User: The target is an RNA polymerase sigma-70 region 2 domain-containing protein from Bacteroidales.

Target sequence: MNSESDIRNFNNLFNEYYSRFVRFAMGYLKDRPVAEDFVSEAFTLYWENRENLLPNTNAPAYILTIVKNKCINHLHHEQIRLRTEKPISAITFII

Starting antibody Fv, numbered sequentially along each chain: VH: QVQLVESGGGLIQPGGSLRLSCAVSGFDFALNYFTWVRQAPGKGLEWVSVIEIDGLRAYADSVVGRFTISRDNSKNTLYLQMNSLRAEDTAVYYCASTDFSSGYLWLLEYWGQGTLVTVSS VL: DIQMTQSPSTLSASVGDRVTITCRASQSINNRLAWYQQKPGKAPKLLIYDATSLQSGVPSRFSGSGSGTEFTLTISSLQPDDFATYYCQQYSRYYRVTFGQGTKVDIK

Backbone model:
């Protein structure tokens, strides 16, 4: 069973950042339901992995990095499906 | 209030090295990407480099291999290490960004005042 | 990379004139275009984002239009404060940031 402190910290993160992270994801995506799913999944992955993180981990930055990676993977998948777009050479995909 | 303040510019000889700094306040530094843009005297704006929240970096072709962008989240400071400087690197260097939660990736909402780098014999 | 071509390079205008500046992208950027104003010795100031959206605090005489590859900045009635250089910028999520070469608006 998770501690009350862990749950409180998670809820504070979620309340502070959820809608802001959805707007960030919408910068990559056109589909708000997909953006919301990616943000929710990122918070879930953070929660599941929280005890493996270093004590000084910046939790919002960790979660936002997961959101970004999900968005990039989604765009890469959509580019292959569409077959009409040139290979992505944007800054986000370099190194 | 968001502020970006560049420093470290000056006069340097060709082949020399210089490090620029950009001190940032007024938003969550660790959550934002940062961009360097330069402007040669009397010329237009040229994108130089960007660093993202996860440390991914990109560079203009004119500077790749010579310039290194970096960030120190503990000091809220962005850096541009410039090596093998050339006369064509003479410019005012600006740091710029926007709040990550605006949804406008790569938009340059906030700008510093700029710092002048002069590369001359 | 996406090349951004502004026209004209310079223009002369009088207070009260309607001013139009064009920016053309070498590939579609949808609506991911910004306009900046720059005065001598100052940093650029964001005017318009997403091709048509006015940044907070920017006078309503400024407007933007276009999508895809062709974009226009319009100043409906030029004021003394508007004599400056204007830049377009693309920020498509697929390509590195690029700027137009600039348009200087001088007093006639």

Expert: All structures and binding effects here are computed predictions, with no experimental measurements behind them.

User: Heavy Ser101, in CDR-H3, lies against target Arg20. What does Ser101→Tyr do?

Expert: It ranks worse than the starting design, which remains the parent. No reliable pose emerges, so it is only a guess that the ring is too bulky here.

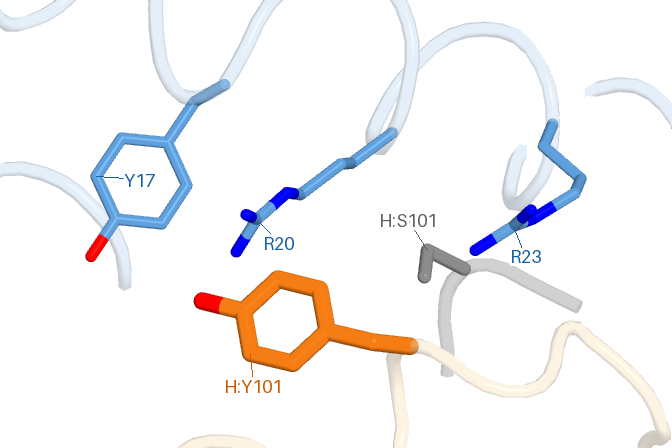
Heavy Ser101→Tyr with target Tyr17, Arg20 and Arg23; close-ups show old side chains gray, new ones orange and target residues blue. Throughout, dashed lines are the polar contacts of just the one model drawn; only those that persist from model to model count as bonds in the text.

User: Heavy Glu52, in CDR-H2, forms a salt bridge with target Lys68. What about Glu52→His?

Expert: The variant comes out behind in the prediction and is dropped. Its pose is uncertain, but histidine cannot supply the negative charge, which may matter in this parent.

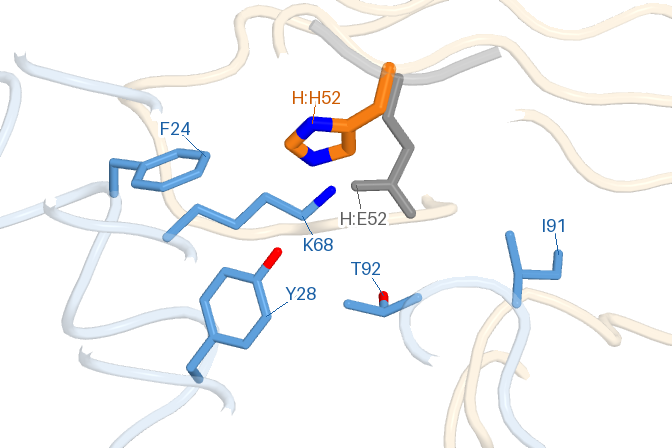
Heavy Glu52→His, overlaid on the parent's pose, with target Phe24, Tyr28 and Lys68.

User: Light Arg93, in CDR-L3, touches target Tyr28, hydrogen-bonds to its backbone and sits near target Lys30. How does Arg93→Pro fare?

Expert: It is a better predicted binder and becomes the parent. Proline only grazes target Gly27 and Tyr28, but the pose shifts, and heavy Tyr33 now meets target Phe24 and hydrogen-bonds to target Tyr28. Relieving repulsion from Lys30 plausibly outweighs the lost hydrogen bond.

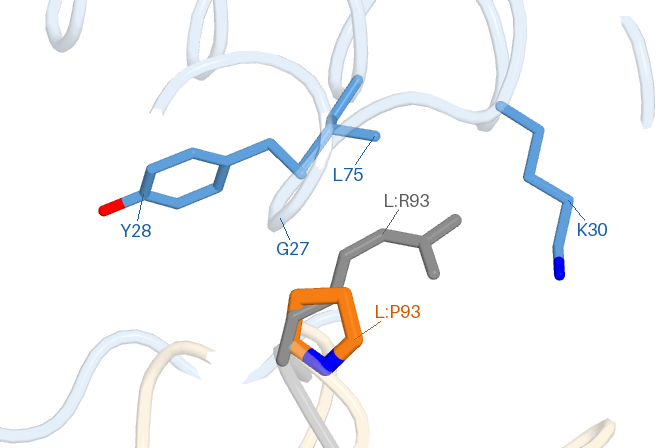
Light Arg93→Pro with target Gly27, Tyr28, Lys30 and Leu75.

User: Heavy Asp54 pairs with target Lys68, heavy Leu56 touches target Ile95, and heavy Phe100 nestles among target Tyr17, Arg20, Phe21, Phe24 and Leu64. What about Asp54→Val + Leu56→Met + Phe100→Arg?

Expert: This ranks far worse, with no dependable pose, so the parent stays. Losing a salt bridge and putting charge into a largely hydrophobic patch could both hurt, but the changes cannot be judged separately.

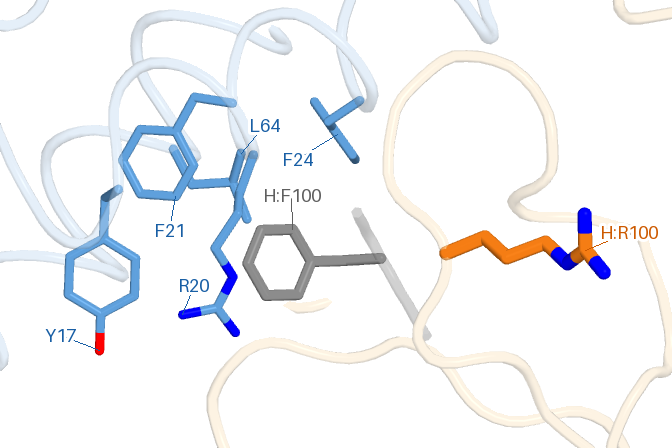
Heavy Phe100→Arg, overlaid on the parent's pose, with target Tyr17, Arg20, Phe21, Phe24 and Leu64.

User: Heavy Ile53, in CDR-H2, contacts target Leu64. What happens with Ile53→Phe?

Expert: It comes out ahead in the prediction and is carried forward. The ring reaches target Phe24, Leu64, Thr65 and Lys68, probably covering helical surface that isoleucine leaves open. The gain comes even though heavy Tyr33 loses its new contacts and heavy Phe100 leaves target Tyr17.

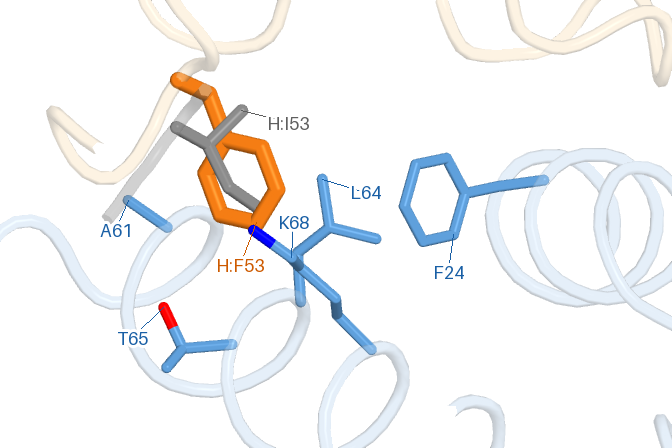
Heavy Ile53→Phe with target Phe24, Ala61, Leu64, Thr65 and Lys68.

User: Light Tyr94 rests on target Leu75, Gln79 and Ile88. And Tyr94→Leu?

Expert: It ranks about level, leaving the parent in place. In a shifted pose, leucine contacts target Ile72 and Leu75, while light Pro93 loses Leu75. A smaller hydrophobic side chain apparently suffices.

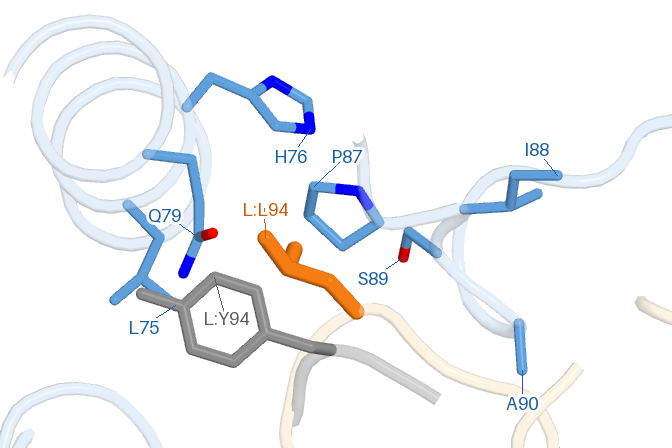
Light Tyr94→Leu with target Leu75, His76, Gln79 and Ile88.

User: In CDR-L1, light Asn30 touches target Lys30, while light Asn31 has no lasting contact. With light Tyr94 still on target Leu75, Gln79 and Ile88, what does Asn30→Asp + Asn31→Ser + Tyr94→Leu give?

Expert: A better predicted binder, and all three changes enter the parent. Light Asp30 forms a salt bridge with target Lys30, light Ser31 stays clear, and light Leu94 keeps target Leu75. Light Arg32 moves its hydrogen bond from the backbone of target Met26 to that of Tyr28. Since Tyr94→Leu alone is neutral, the charge pair is a plausible cause, though no variant isolates it.

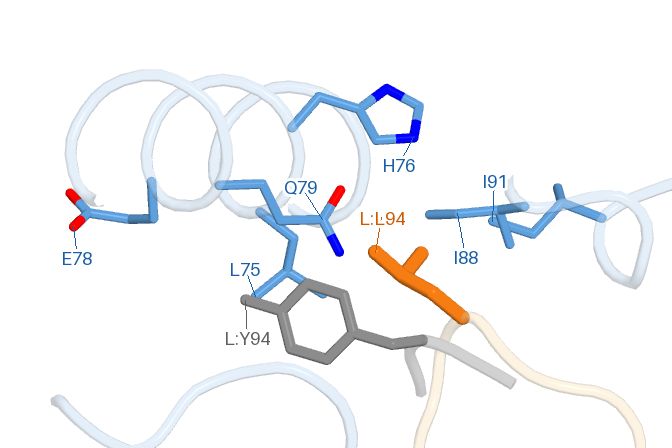
Light Tyr94→Leu with target Leu75, His76, Gln79 and Ile88.

User: Heavy Asp28 and Ala30, in CDR-H1, brush target Tyr17 and Asn58 respectively, and heavy Glu52 pairs with target Lys68. What about Asp28→Glu + Ala30→Ser + Glu52→His?

Expert: The prediction is essentially tied, and the parent is kept. Heavy Glu28 touches and hydrogen-bonds to target Tyr17 and pairs with target Arg20, while heavy Ser30 still only skims Asn58. Heavy His52 hydrogen-bonds to Lys68, and heavy Leu105 picks up target Phe24. Histidine is thus tolerated here, perhaps owing to the improved parent or the accompanying changes.

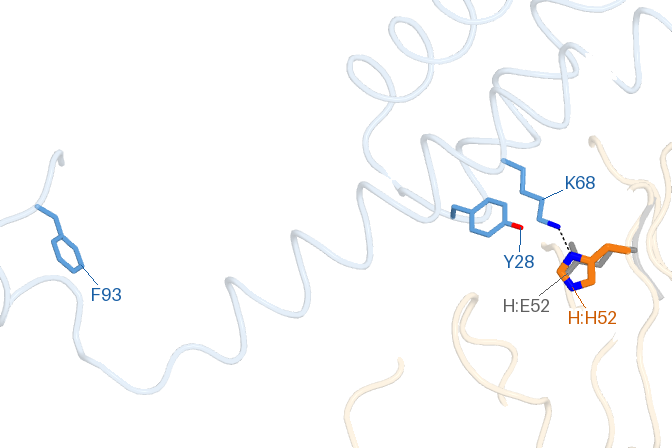
Heavy Glu52→His with target Tyr28, Lys68 and Phe93.

User: And heavy Asp28→Glu alone, where aspartate just brushes target Tyr17?

Expert: Another tie, so it is not adopted. The longer side chain again reaches target Tyr17 and Arg20 with a hydrogen bond and a salt bridge. These contacts do not explain the flat result, though competition from water may limit their worth.

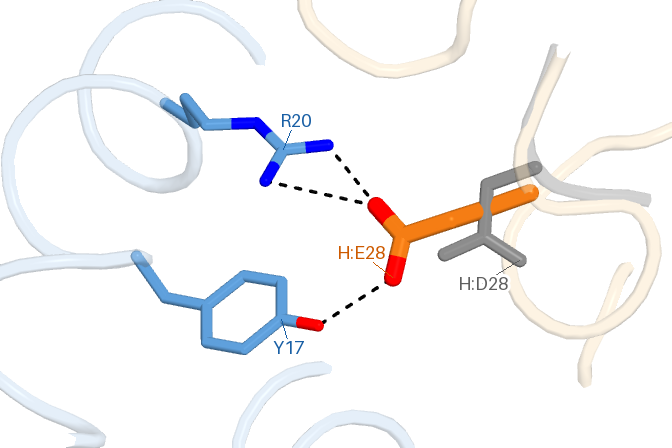
Heavy Asp28→Glu with target Tyr17 and Arg20.

User: Heavy Phe100 sits among target Arg20, Phe21, Phe24 and Leu64. How does Phe100→Lys do?

Expert: It is a far poorer predicted binder and is discarded. The pose moves, lysine merely grazes target Arg23, and light Pro93 loses target Leu75. The aromatic ring seems to be an anchor that a positive chain, near target arginines, cannot replace.

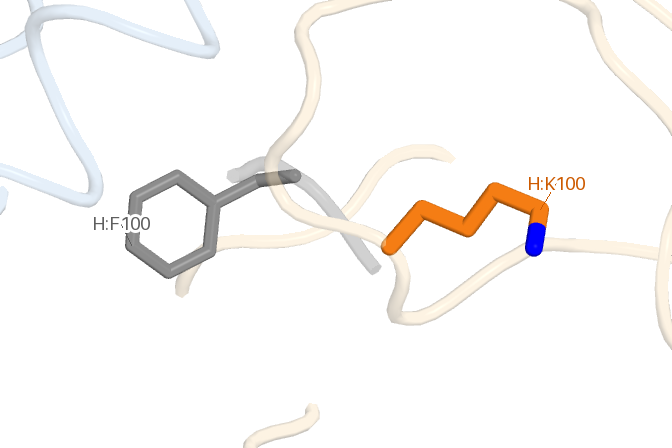
Heavy Phe100→Lys, with the parent overlaid on the new pose and no target residue near enough to draw.

User: Heavy Ser101 touches target Arg20, and its backbone hydrogen-bonds to target Arg23. What about Ser101→Lys?

Expert: It falls far behind in the prediction, so serine stays. Both contacts survive and heavy Tyr33 and Leu105 gain target Phe24, but heavy Leu31 loses target Leu64. Added bulk may disturb the fit, and the nearby arginines could also repel lysine.

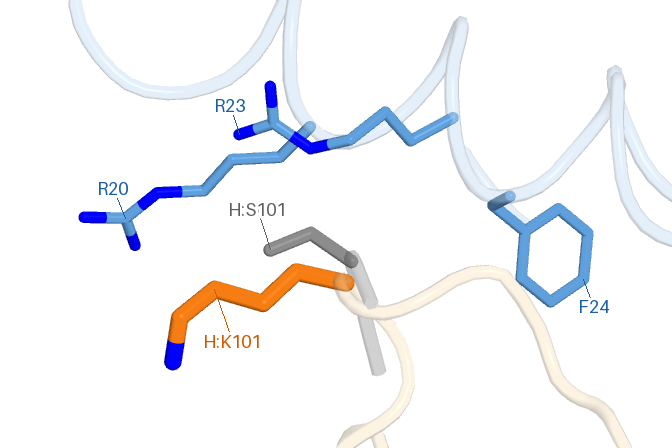
Heavy Ser101→Lys with target Arg20, Arg23 and Phe24.

User: And heavy Ser101→Pro, starting from those same contacts with target Arg20 and Arg23?

Expert: That ranks far worse and is set aside. The local contacts persist, but heavy Leu31 leaves target Leu64 and light Arg32 loses its bond to the target Tyr28 backbone. Proline's rigid ring may strain CDR-H3, so charge cannot be the only concern here.

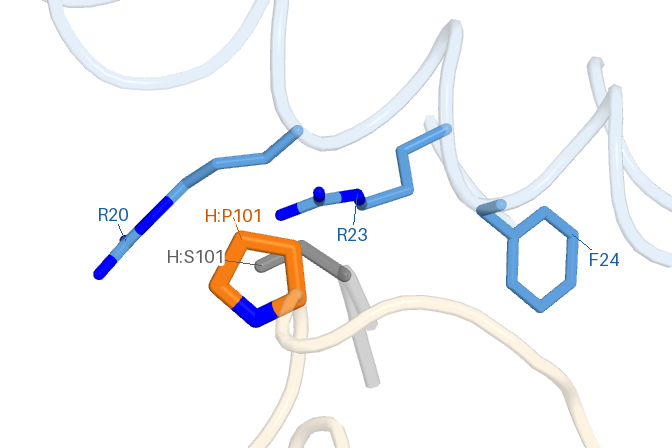
Heavy Ser101→Pro with target Arg20, Arg23 and Phe24.

User: Light Leu94 lies against target Leu75. What does Leu94→Ile do?

Expert: The ranking hardly moves, and leucine remains. Isoleucine only lightly touches target Leu75 and Gln79, suggesting that close packing here matters little.

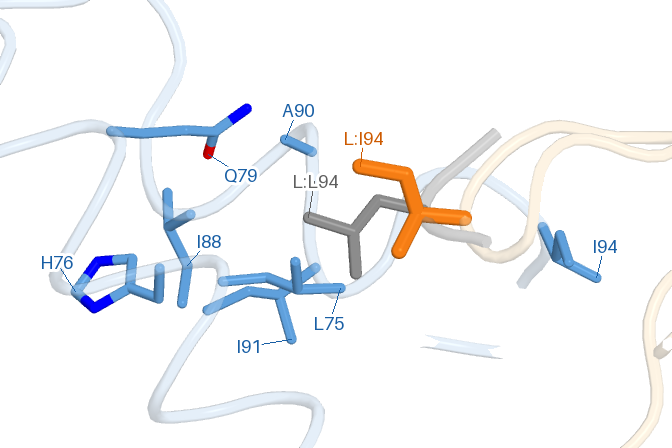
Light Leu94→Ile with target Leu75, His76, Gln79 and Ile88.

User: What about heavy Ser101→Leu, where serine meets target Arg20 and Arg23?

Expert: The result is a much poorer predicted binder, and the parent stands. Leucine keeps both contacts, yet heavy Leu31 loses target Leu64 and heavy Phe100 loses target Arg20. With the earlier replacements, this suggests that serine's small size or hydroxyl helps the surrounding residues sit properly.

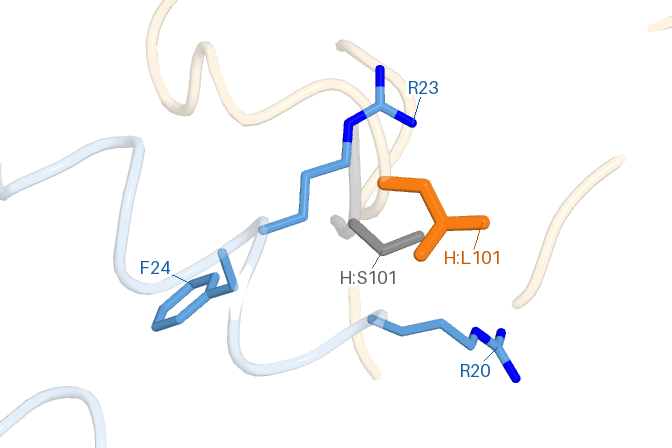
Heavy Ser101→Leu with target Arg20, Arg23 and Phe24.

User: Heavy Tyr59 and light Arg96 have no persistent target contacts, while heavy Ser101 meets target Arg20 and Arg23. How about heavy Tyr59→Asn + heavy Ser101→Asn + light Arg96→Ser?

Expert: It comes out behind in the prediction, and none is kept. Heavy Asn101 retains serine's contacts, the other two stay off the target, and light Pro93 loses target Leu75. Position 101 is a suspect given its sensitivity, but the others could act indirectly.

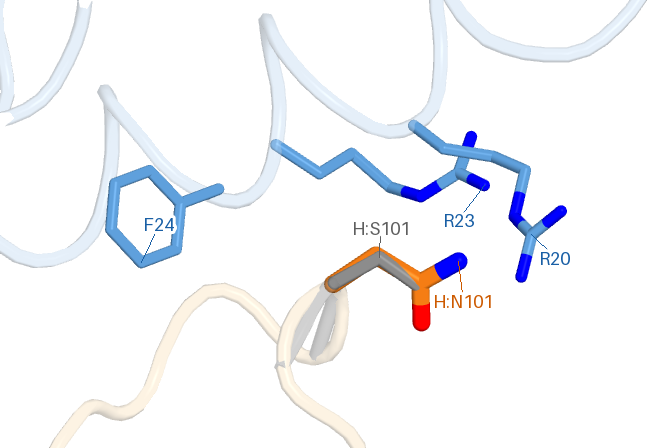
Heavy Ser101→Asn with target Arg20, Arg23 and Phe24.

User: Heavy Leu56 makes glancing contact with target Lys68. And Leu56→Ile?

Expert: The two rank about the same, so the parent is unchanged. Isoleucine's contact is equally faint, as would be expected at the edge of the interface.

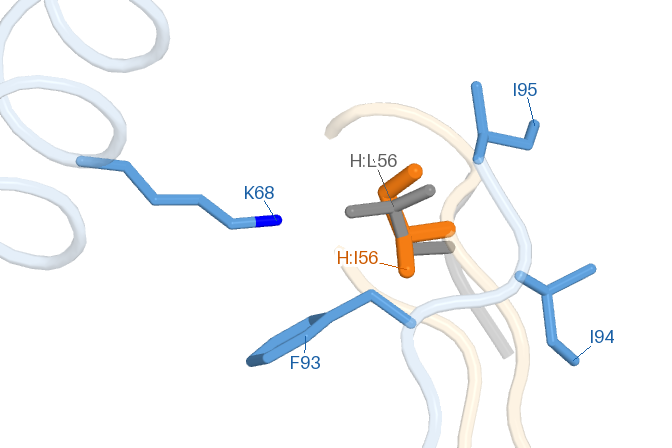
Heavy Leu56→Ile with target Lys68, Phe93, Ile94 and Ile95.

User: Which design is best overall?

Expert: The one carrying heavy Ile53→Phe and light Asn30→Asp + Asn31→Ser + Arg93→Pro + Tyr94→Leu. It ranks far better than the start, and its interface is predicted with confidence.

Final sequence: VH: QVQLVESGGGLIQPGGSLRLSCAVSGFDFALNYFTWVRQAPGKGLEWVSVIEFDGLRAYADSVVGRFTISRDNSKNTLYLQMNSLRAEDTAVYYCASTDFSSGYLWLLEYWGQGTLVTVSS VL: DIQMTQSPSTLSASVGDRVTITCRASQSIDSRLAWYQQKPGKAPKLLIYDATSLQSGVPSRFSGSGSGTEFTLTISSLQPDDFATYYCQQYSPLYRVTFGQGTKVDIK

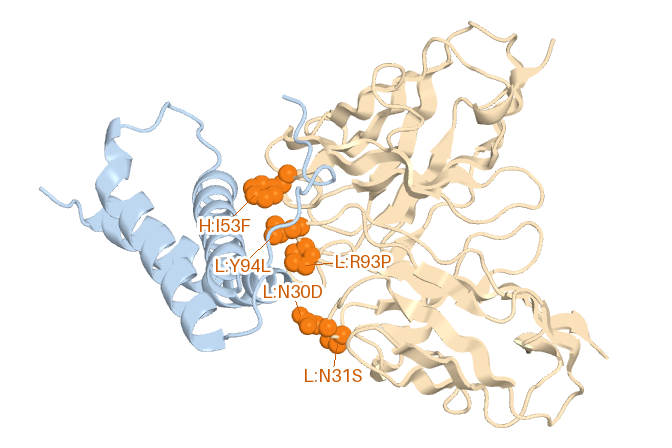
The final complex, with the target pale blue, the binder pale orange and side chains that differ from the start as orange spheres.

User: What does this target want from a binder?

Expert: The predictions favor aromatic rings at heavy 53 and 100, covering the helical patch around target Phe24 and Leu64. Heavy Leu31 adds hydrophobic contact with target Tyr17, Pro60, Ala61 and Leu64, and heavy Leu105 covers target Gly27 and Tyr28. Heavy 101 does best as serine, beside target Arg20 and Arg23.

Acidic side chains meet the target's lysines: heavy Glu52 and Asp54 at Lys68, and light Asp30 at Lys30, although none is shown to be essential. Light 93 does better as proline than arginine, and light Arg32 hydrogen-bonds to the target Tyr28 backbone. Light 94 accepts tyrosine, leucine or isoleucine, and the conservative changes at heavy 28 and 56 make little difference.

The predictions argue against positive charge at heavy 100 or light 93, and against larger or rigid residues at heavy 101.